Client: The target is the uncharacterized protein aq_532 from Aquifex aeolicus: SDYLLRAESLFSQLKDANAKEETPYLYGKVKGYYEAIKLYAVEYKEDRIKTLFTLMSKNTKKAVRGAYTEREPLTELITFEPRVYFEEYCDGIMDECFYEKHYEKEKFIELVDYFSLKRRVEFLRNHEGKYCAPFDFGMAEALFNAVSLELMQEKPDEKVLIALREKLEPILVMAEEKLRYAMKKELPCYRNRLSEHIGYWKP

The starting antibody Fv has a heavy chain (HC) and a light chain (LC), each numbered sequentially: VH: QVTLKESGPTLVKPTQTLTLTCTFSGFSLSTRGMGVAWIRQPPGKALEWLAHIYWDDDKYYYPALTNRLTITKDTSKNQVVLTMTNMDPVDTATYYCAHTEWSDYFPFDYWGQGTLVTVSS VL: EIVLTQSPDFQSVTPKEKVTITCRASQSISSYIHWYQQKPDQYPKLLIKYASQSFSGVPSRFSGSGSGTDFTLTINSLEAEDAATYYCHQYYSWPYTFGQGTKVEIK

Folding the sequences together gives this model.
Amino acid sequence: SDYLLRAESLFSQLKDANAKEETPYLYGKVKGYYEAIKLYAVEYKEDRIKTLFTLMSKNTKKAVRGAYTEREPLTELITFEPRVYFEEYCDGIMDECFYEKHYEKEKFIELVDYFSLKRRVEFLRNHEGKYCAPFDFGMAEALFNAVSLELMQEKPDEKVLIALREKLEPILVMAEEKLRYAMKKELPCYRNRLSEHIGYWKP
Amino acid sequence: QVTLKESGPTLVKPTQTLTLTCTFSGFSLSTRGMGVAWIRQPPGKALEWLAHIYWDDDKYYYPALTNRLTITKDTSKNQVVLTMTNMDPVDTATYYCAHTEWSDYFPFDYWGQGTLVTVSS
Amino acid sequence: EIVLTQSPDFQSVTPKEKVTITCRASQSISSYIHWYQQKPDQYPKLLIKYASQSFSGVPSRFSGSGSGTDFTLTINSLEAEDAATYYCHQYYSWPYTFGQGTKVEIK
């Protein structure tokens, strides 16, 4: 589709700016959105593609600018917050009521193990994933955002959710392994983070 | 549903080796991210972390006790074993095992009831 | 190793009043701190993860805040069942250490 060609052009701009080396987190994030767009193009879901392209373009601009300024901010994390409701069962004889907790779109939440994915991505985000595993974390974050956006749809597509989860899992695992290694070895990306406040420390 | 329980001797003589077993249910050490830790608490004193082990057999020990501690697991039995050599009266404490998970901020979220180990002649 | 110093060591508080417990680290630990509650003769229970994230089932009256070296656990309105010793625990650097504890009693 037209968006797929435009997405390829955006990714080419990142390569020209040497973003993989200069802004690896944002490079990974743009690549994650690009991979999600390709999945949606196979399924002919143009409305989802438009949303993801907007996010990809926004992050591409930040990556290109970041390569010149040596700054790489964290960007959007999109989480699906399902409505919780309770199903009430009352025993008229005993005059007692019992409650069973339910989530909207529970089937789809379970299909991708969403709460586990959310917890794992948030852990990386809060524990120096950007510094210790920038590419893998950025890519995982973008693919996770695509999962969240799909769960926000009125009728989530199970086929797409499965495909997104399958692409997300190995990248998420790699990011987690890199972070565990960095923490165990007390690498500069993890141990020396606060020294960055004094202006120019590099690992 | 996550439960852990410590077992082993309650009285140990100085210089002896303590062996404690943590038996758990509600999770498996075959599952990525899962771990079990040992923490002790001398009577009336603060908590002290001792060791932990993860699903991939990665092990961590309190540095001052590295020469005295060994942690192992038996995934098929849902057990983790801590051994501590050359026990001394200062090691008298309640010993806890606890569940932890790599990607959940490393908390000790579920604990066993603890077992008091007294070291005396 | 990183030393966590809690303050106060002890406080006796009237029910429904606010309890504030502080934890100071000997060096910056970012937000890598947990809070535990240990009631008399019981095992510890997790309250707060990552400085401010409540663990499942923890009453909303418990909250955590802080970053760097200074952290706070707050109980907005003390209940009788909150009488306990509270511990902070850092996981920024090996070895992972606990604070000395703060005992809270009902006045």
């Amino acid at each position: 589709s037209d968006y797929l060609l435009r997405a390829e052009s955006l990714f080419s701009q990142l390569k020209d700016a040497n973003a993989k080396e200069e802004t690896p987190y944002l490079y990974g994030k743009v690549k994650g959105y690009y991979e999600a767009i390709k999945l949606y193009a196979v399924e002919y879901k143009e409305d989802r593609i438009k949303t993801l392209f907007t996010l990809m373009s926004k992050n591409t601009k930040k990556a290109v600018r970041g390569a010149y300024t040596e700054r790489e901010p964290l960007t959007e994390l999109i989480t699906f917050e399902p409505r919780v409701y309770f199903e009430e069962y009352c025993d008229g004889i005993m005059d007692e009521c019992f409650y069973e907790k339910h989530y909207e779109k529970e089937k789809f939440i379970e299909l991708v193990d969403y709460f586990s994915l959310k917890r794992r991505v948030e852990f990386l985000r809060n524990h120096e994933g950007k510094y210790c595993a920038p590419f893998d974390f950025g890519m995982a974050e973008a693919l996770f955002n695509a999962v969240s956006l799909e769960l926000m749809q009125e009728k989530p597509d199970e086929k797409v959710l499965i495909a997104l989860r399958e692409k997300l899992e190995p990248i998420l695992v790699m990011a987690e392994e890199k972070l565990r290694y960095a923490m165990k070895k007390e690498l500069p990306c993890y141990r020396n983070r606060l020294s960055e406040h004094i202006g120019y420390w590099k690992p | 549903q996550v439960t852990l329980k410590e077992s082993g001797p309650t009285l140990v003589k100085p210089t002896q080796t303590l062996t404690l077993t943590c038996t758990f249910s509600g999770f498996s050490l075959s599952t990525r991210g899962m771990g079990v830790a040992w923490i002790r608490q001398p009577p009336g004193k603060a908590l002290e972390w001792l060791a932990h082990i993860y699903w991939d057999d990665d092990k961590y020990y309190y540095p001052a006790l590295t020469n005295r501690l060994t942690i192992t697991k038996d995934t098929s039995k849902n057990q983790v074993v801590l051994t501590m050599t050359n026990m001394d009266p200062v090691d008298t404490a309640t010993y806890y095992c606890a569940h932890t998970e790599w990607s959940d901020y490393f908390p000790f979220d579920y604990w066993g009831q603890g077992t008091l180990v007294t070291v005396s002649s | 190793e990183i030393v966590l110093t809690q303050s106060p060591d002890f406080q006796s508080v009237t029910p429904k009043e606010k309890v504030t417990i502080t934890c100071r680290a000997s060096q910056s630990i970012s937000s890598y701190i947990h809070w535990y509650q240990q009631k008399p003769d019981q095992y510890p229970k997790l309250l707060i993860k990552y400085a401010s994230q409540s663990f499942s089932g923890v009453p909303s009256r418990f909250s955590g805040s802080g970053s760097g070296t200074d952290f706070t656990l707050t109980i907005n309105s003390l209940e009788a069942e909150d009488a306990a010793t509270y511990y902070c625990h850092q996981y920024y650097s090996w070895p992972y250490t606990f604070g000395q504890g703060t005992k809270v009693e009902i006045k």

Consultant: All structures and outcomes here come from computed predictions, not from measurements.

Client: Does HC K59E + LC S93T weaken or strengthen association with the target?

Consultant: It is predicted to do neither. The starting design has no reliable placement on the target, and reversing a charge in HC CDR2 while adding a methyl group in LC CDR3 doesn't supply one. The start remains the running best.

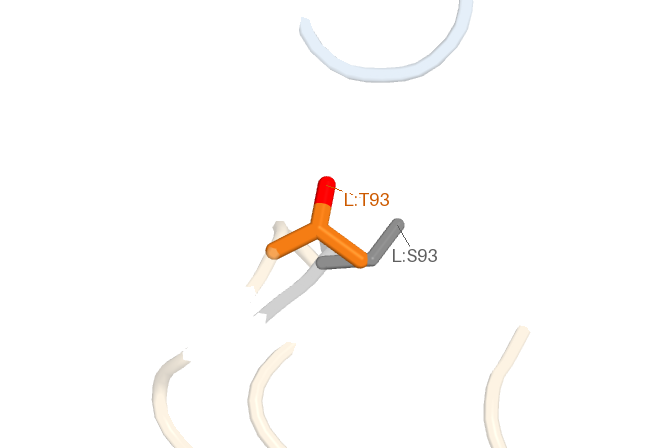
LC S93T, with the old binder laid onto the new pose, shows the old side chain in gray and the new in orange; target residues, elsewhere blue, are too distant to draw. In every panel, a dashed line is a polar contact in that particular model; the text goes by what most predictions agree on, which may be fewer bonds.

Client: Is HC T100I a poorer binder than the running best?

Consultant: No, it is modelled as equally poor. Replacing threonine with the more hydrophobic isoleucine in HC CDR3 leaves the binding mode unresolved, so the mutation is dropped.

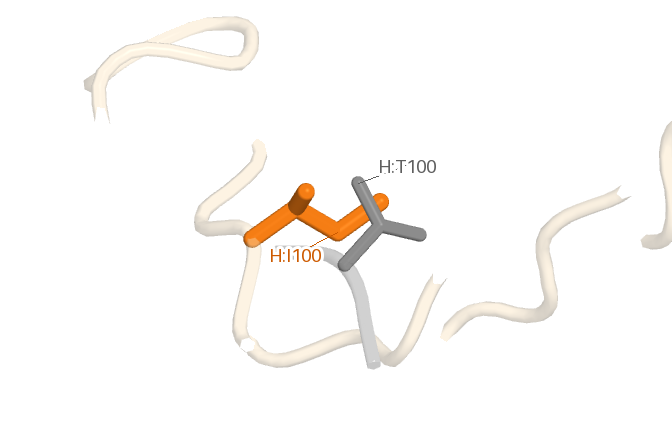
HC T100I is shown with no target residue near enough to draw.

Client: What is your best estimate of whether HC Y105L + LC S93D strengthens, weakens or preserves binding?

Consultant: Predicted binding stays just as poor. HC CDR3 loses an aromatic ring and LC CDR3 gains a negative charge, but there is still no trustworthy pose to interpret. Neither mutation is kept.

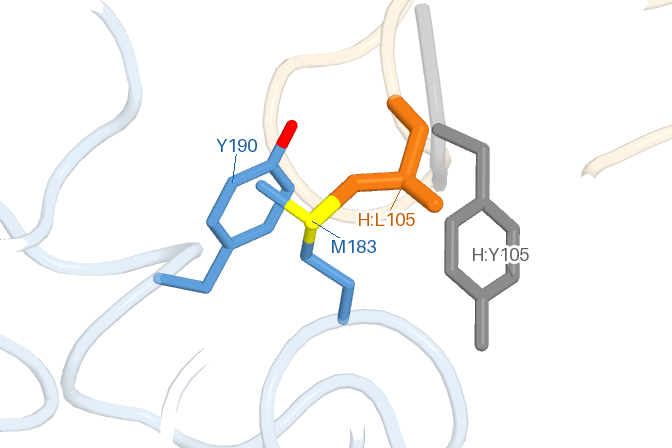
HC Y105L is shown with target Met183 and Tyr190, the old binder laid onto the new pose.

Client: Does HC S103N + HC F106Y + LC S31R + LC H89Q lose or gain affinity?

Consultant: It gains a great deal of predicted affinity, and a credible pose appears. In CDR3, HC Asn103 hydrogen-bonds to target Arg119 and Glu176, also reaches Arg119 through its backbone, and rests against Phe123. An amide extends farther than serine's hydroxyl and both donates and accepts hydrogen bonds, which plausibly suits this mixed-charge patch. HC Tyr106 lies against target Met183, while LC Arg31 and LC Gln89 make no lasting contact. No single mutation can take the credit, and all four enter the new running best.

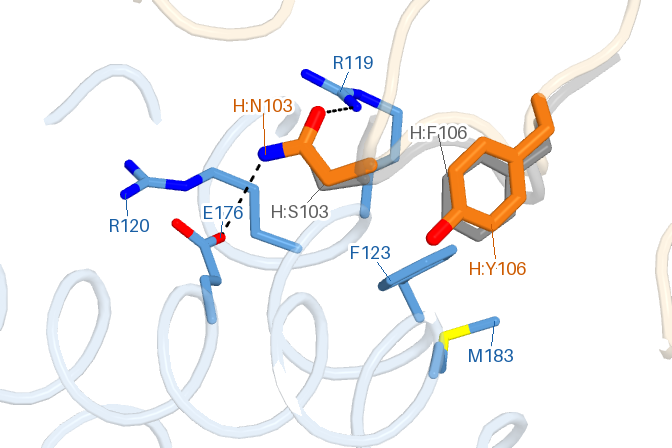
HC S103N + HC F106Y is shown with target Arg119, Arg120, Phe123, Glu176 and Met183.

Client: Does HC W102F + LC S30R weaken or strengthen the association?

Consultant: It strengthens it in the prediction, and both mutations carry forward. In CDR1, LC Ser30 has no stable partner, whereas the long arginine forms a salt bridge with target Glu128 and a hydrogen bond to the Tyr190 backbone, though it approaches the like-charged Arg193. The smaller ring at HC 102 keeps its packing against target Glu176 and Arg180 but gives up Phe123 and Leu179. HC Lys59 also gains a backbone hydrogen bond to target Lys184. The new arginine is a tempting explanation, but its effect isn't isolated.

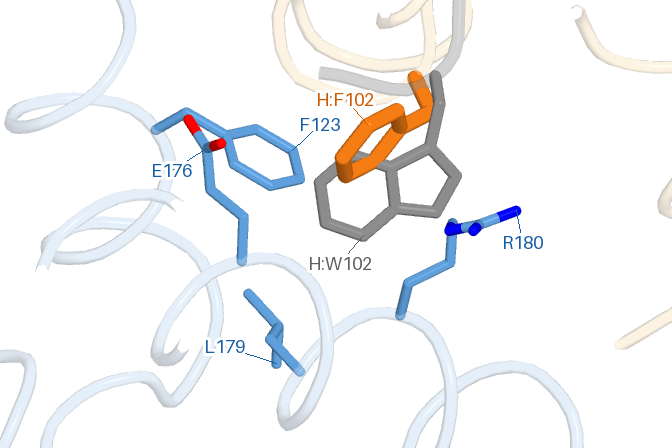
HC W102F is shown with target Phe123, Glu176, Leu179 and Arg180.

Client: Is HC H52L + HC T66K + HC Y106F + LC W94Y a poorer binder than the running best?

Consultant: Yes, it is predicted to be poorer and is set aside. HC 52 in CDR2 and HC 66 in the framework have no steady contacts before or after. Either ring at HC 106 meets target Phe123 and Met183, and either at LC 94 only grazes target Lys184 and Glu186. The HC Lys59 backbone bond to target Lys184 disappears, which may contribute.

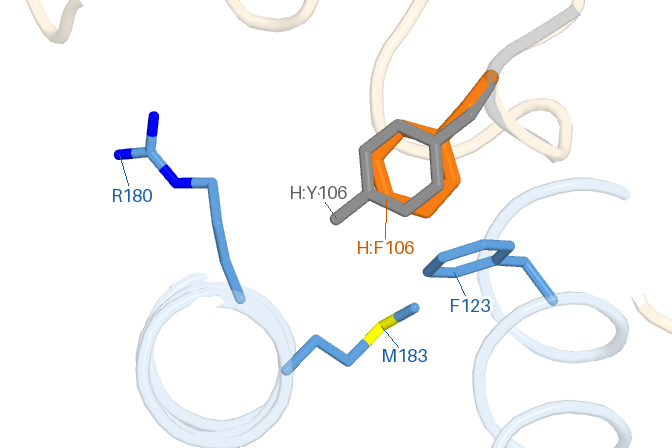
HC Y106F is shown with target Phe123, Arg180 and Met183.

Client: Would you estimate that HC G33S + HC Y106W + LC R31S strengthens, weakens or preserves binding?

Consultant: It preserves it, by the computed estimate. Tryptophan at HC 106 covers target Phe123 and Met183 as tyrosine does, suggesting room for a larger ring. The CDR1 positions HC 33 and LC 31 engage nothing consistently in either form. Elsewhere, LC Arg30 adds a bond to the target Arg191 backbone and LC Trp94 settles against target Glu186, without evident benefit. The running best stands.

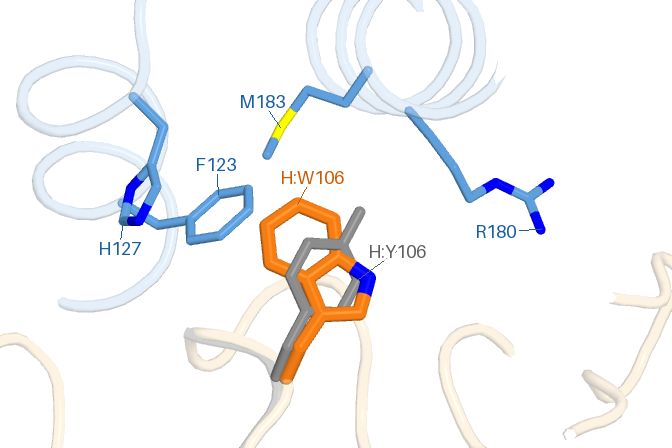
HC Y106W is shown with target Phe123, His127, Arg180 and Met183.

Client: Does HC G33S alone lose or gain affinity?

Consultant: Neither gain nor loss is predicted, so it isn't kept. Serine, like glycine, finds no steady partner. Neighbouring HC Arg32 trades a salt bridge with target Glu177 for a hydrogen bond to the Val173 backbone, while HC Asp56 is no longer close to that glutamate's like charge. These and other shifts may offset one another.

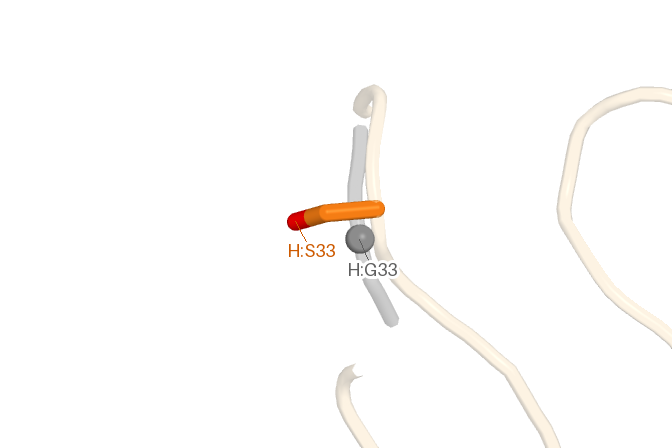
HC G33S is shown with no target residue within drawing range.

Client: Does HC H52L + HC Y106F + LC W94Y weaken or strengthen the association?

Consultant: It does neither in the model, and the running best is unchanged. HC Phe106 retains target Phe123 and Met183, so the hydroxyl seems dispensable here. LC Tyr94 leans on target Lys184, which tryptophan only brushes. This is the earlier, poorer variant without HC T66K, implicating that framework mutation in that combination, although it has no direct contact to explain why.

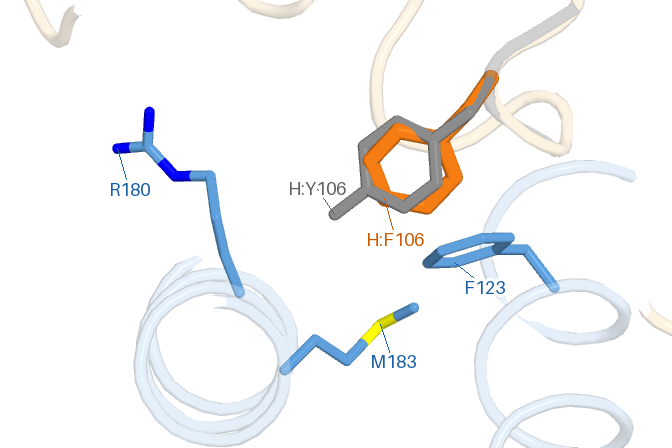
HC Y106F appears beside target Phe123, Arg180 and Met183.

Client: Is LC W94Y alone a poorer binder than the running best?

Consultant: No, it is predicted to be equivalent. Both aromatics at this CDR3 position only skim target Lys184 and Glu186, which may be why the exchange matters little. Tryptophan stays.

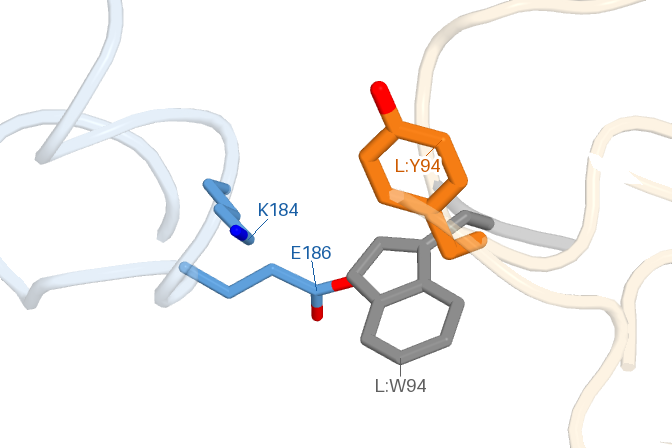
LC W94Y is shown with target Lys184 and Glu186.

Client: What is your estimate for HC G33A + LC R31S + LC Y96W: does it strengthen, weaken or preserve binding?

Consultant: It strengthens predicted binding and becomes the running best. None of these positions touches the target steadily, before or after. LC Arg30 gains a bond to the target Arg191 backbone, but so it does in variants that bring no improvement, and HC Asp104 loses packing against target Arg119. The contacts don't explain the gain; an effect on loop shape is one possibility.

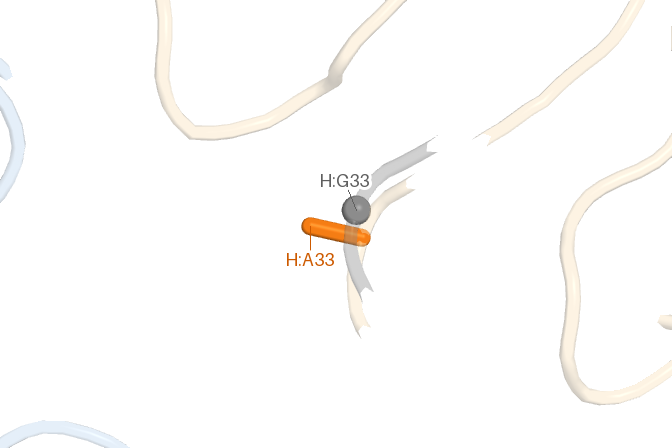
HC G33A is shown with no target residue close enough to include.

Client: Does HC K59E + HC Y105S lose or gain affinity relative to the running best?

Consultant: Modelled affinity is about the same, and neither mutation is adopted. HC 59 bonds to target Lys184 through its backbone, which probably explains why the bond survives charge reversal. HC Tyr105 lies against target Phe123 and His127 and hydrogen-bonds to Asn126, whereas serine hardly reaches those rings and lacks the bond. HC Asp104 also loses its salt bridge to target Arg119. New packing by HC Asp58, HC Phe102 and LC Tyr92 may compensate.

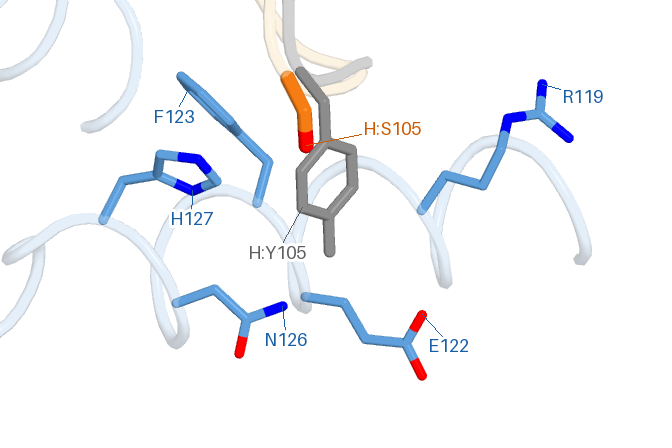
HC Y105S is shown with target Arg119, Glu122, Phe123, Asn126 and His127.

Client: Does HC A33S + HC Y106F + LC W94R weaken or strengthen the association?

Consultant: It weakens the predicted association and is dropped. LC Arg94 keeps tryptophan's contacts with target Lys184 and Glu186, even adding a bond to the Lys184 backbone. HC 106 packs as before, and HC 33 still has no steady partner. The cost may lie elsewhere: despite some new packing, HC Lys59 loses its bond to target Lys184, LC Arg30 its bond to target Arg191, and LC Tyr32 its contact with target Met183. Which mutation is responsible is unclear.

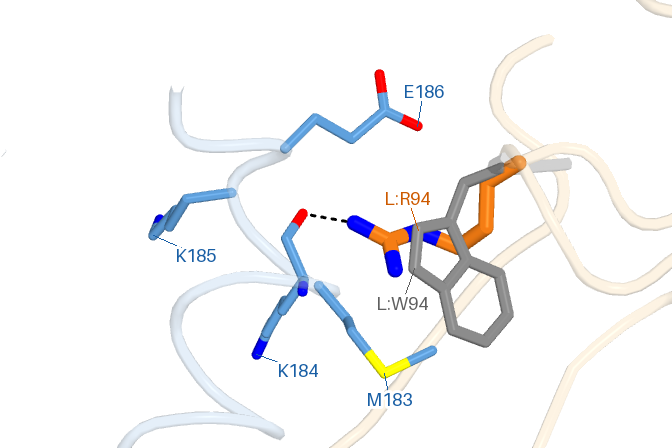
LC W94R is shown with target Met183, Lys184, Lys185 and Glu186.

Client: Is HC A33D + HC Y106F + LC W96Y a poorer binder than the running best?

Consultant: Yes, it is predicted to be far poorer, so nothing carries forward. Where HC Ala33 makes no steady contact, aspartate puts a negative charge near target Glu176, making repulsion a likely contributor. HC Phe106 keeps the usual packing, and LC 96 stays out of regular contact, but LC Tyr32 again loses target Met183. The reversal at LC 96 also undoes part of an improving combination, so aspartate can't take all the blame.

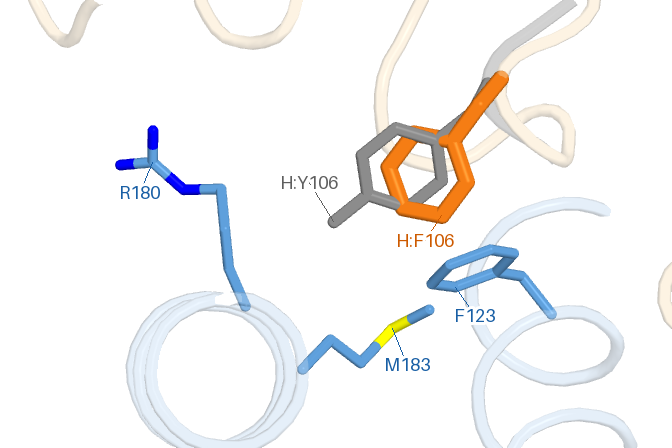
HC Y106F is drawn alongside target Phe123, Arg180 and Met183.

Client: Do you estimate that HC F102V + HC Y105H + LC R30D strengthens, weakens or preserves binding?

Consultant: It weakens predicted binding severely, leaving no dependable pose, and is rejected. Valine removes the ring lying against target Glu176 and Arg180, and histidine replaces the tyrosine beside target Phe123, Asn126 and His127. At LC 30, an acid replaces the arginine paired with target Glu128. Since serine is tolerated at HC 105 in another combination, the other two mutations look more suspect, but that is an inference.

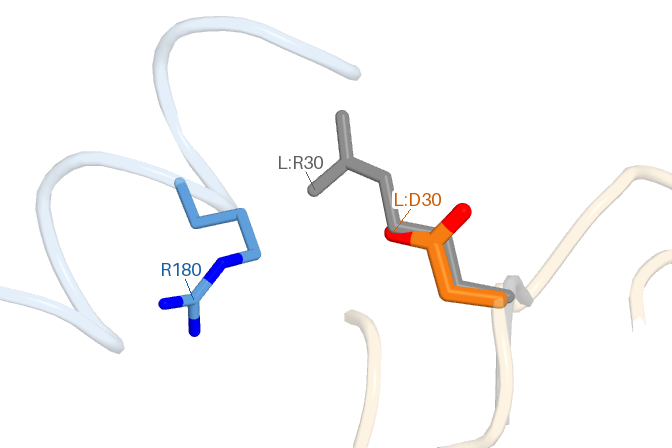
LC R30D is shown with target Arg180, the old binder laid onto the new pose.

Client: Which design is best overall?

Consultant: The one carrying HC G33A + HC W102F + HC S103N + HC F106Y + LC S30R + LC H89Q + LC Y96W, with LC 31 back to serine. Its interface is confidently modelled, and it is predicted to bind far better than the start: VH: QVTLKESGPTLVKPTQTLTLTCTFSGFSLSTRAMGVAWIRQPPGKALEWLAHIYWDDDKYYYPALTNRLTITKDTSKNQVVLTMTNMDPVDTATYYCAHTEFNDYYPFDYWGQGTLVTVSS VL: EIVLTQSPDFQSVTPKEKVTITCRASQSIRSYIHWYQQKPDQYPKLLIKYASQSFSGVPSRFSGSGSGTDFTLTINSLEAEDAATYYCQQYYSWPWTFGQGTKVEIK

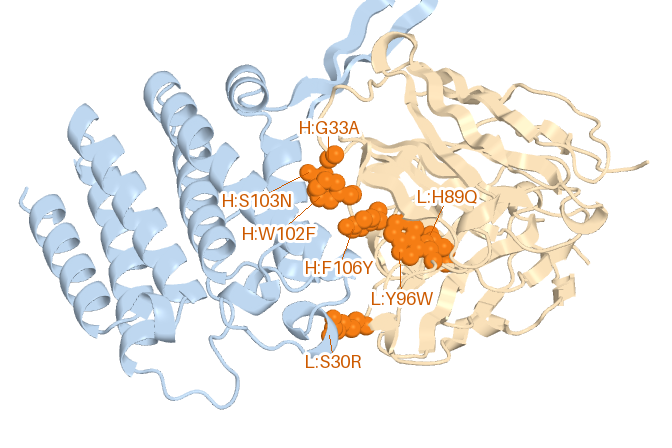
The whole final complex shows the target in pale blue and the binder in pale orange, with side chains that differ from the start as orange spheres.

Client: What does this target want from a binder?

Consultant: The predictions favor aromatic packing flanked by complementary charges. In HC CDR3, that means a ring at 102 against target Glu176 and Arg180, an amide at 103 bonding to target Glu176, and an aromatic at 106 over target Phe123 and Met183. Tyrosine, phenylalanine and tryptophan all make that last contact. LC tyrosines 32, 50, 91 and 92 together cover the patch around target His127 and Tyr190.

Among the charges, LC Arg30 pairs with target Glu128, HC Arg32 with target Glu176 and Glu177, and HC aspartates 56, 58 and 104 with the target's basic Arg180, Lys184 and Arg119. Those HC residues and LC tyrosines are never mutated, so their roles rest on the modelled structure alone.

The predictions also favor HC Ala33 together with LC Trp96, though neither contacts the target steadily. HC 59 and HC 105 appear tolerant, and LC 94 accepts tryptophan or tyrosine. Judging from combined mutations, avoid acids at HC 33 and LC 30, and be wary of valine at HC 102, lysine at HC 66 and arginine at LC 94.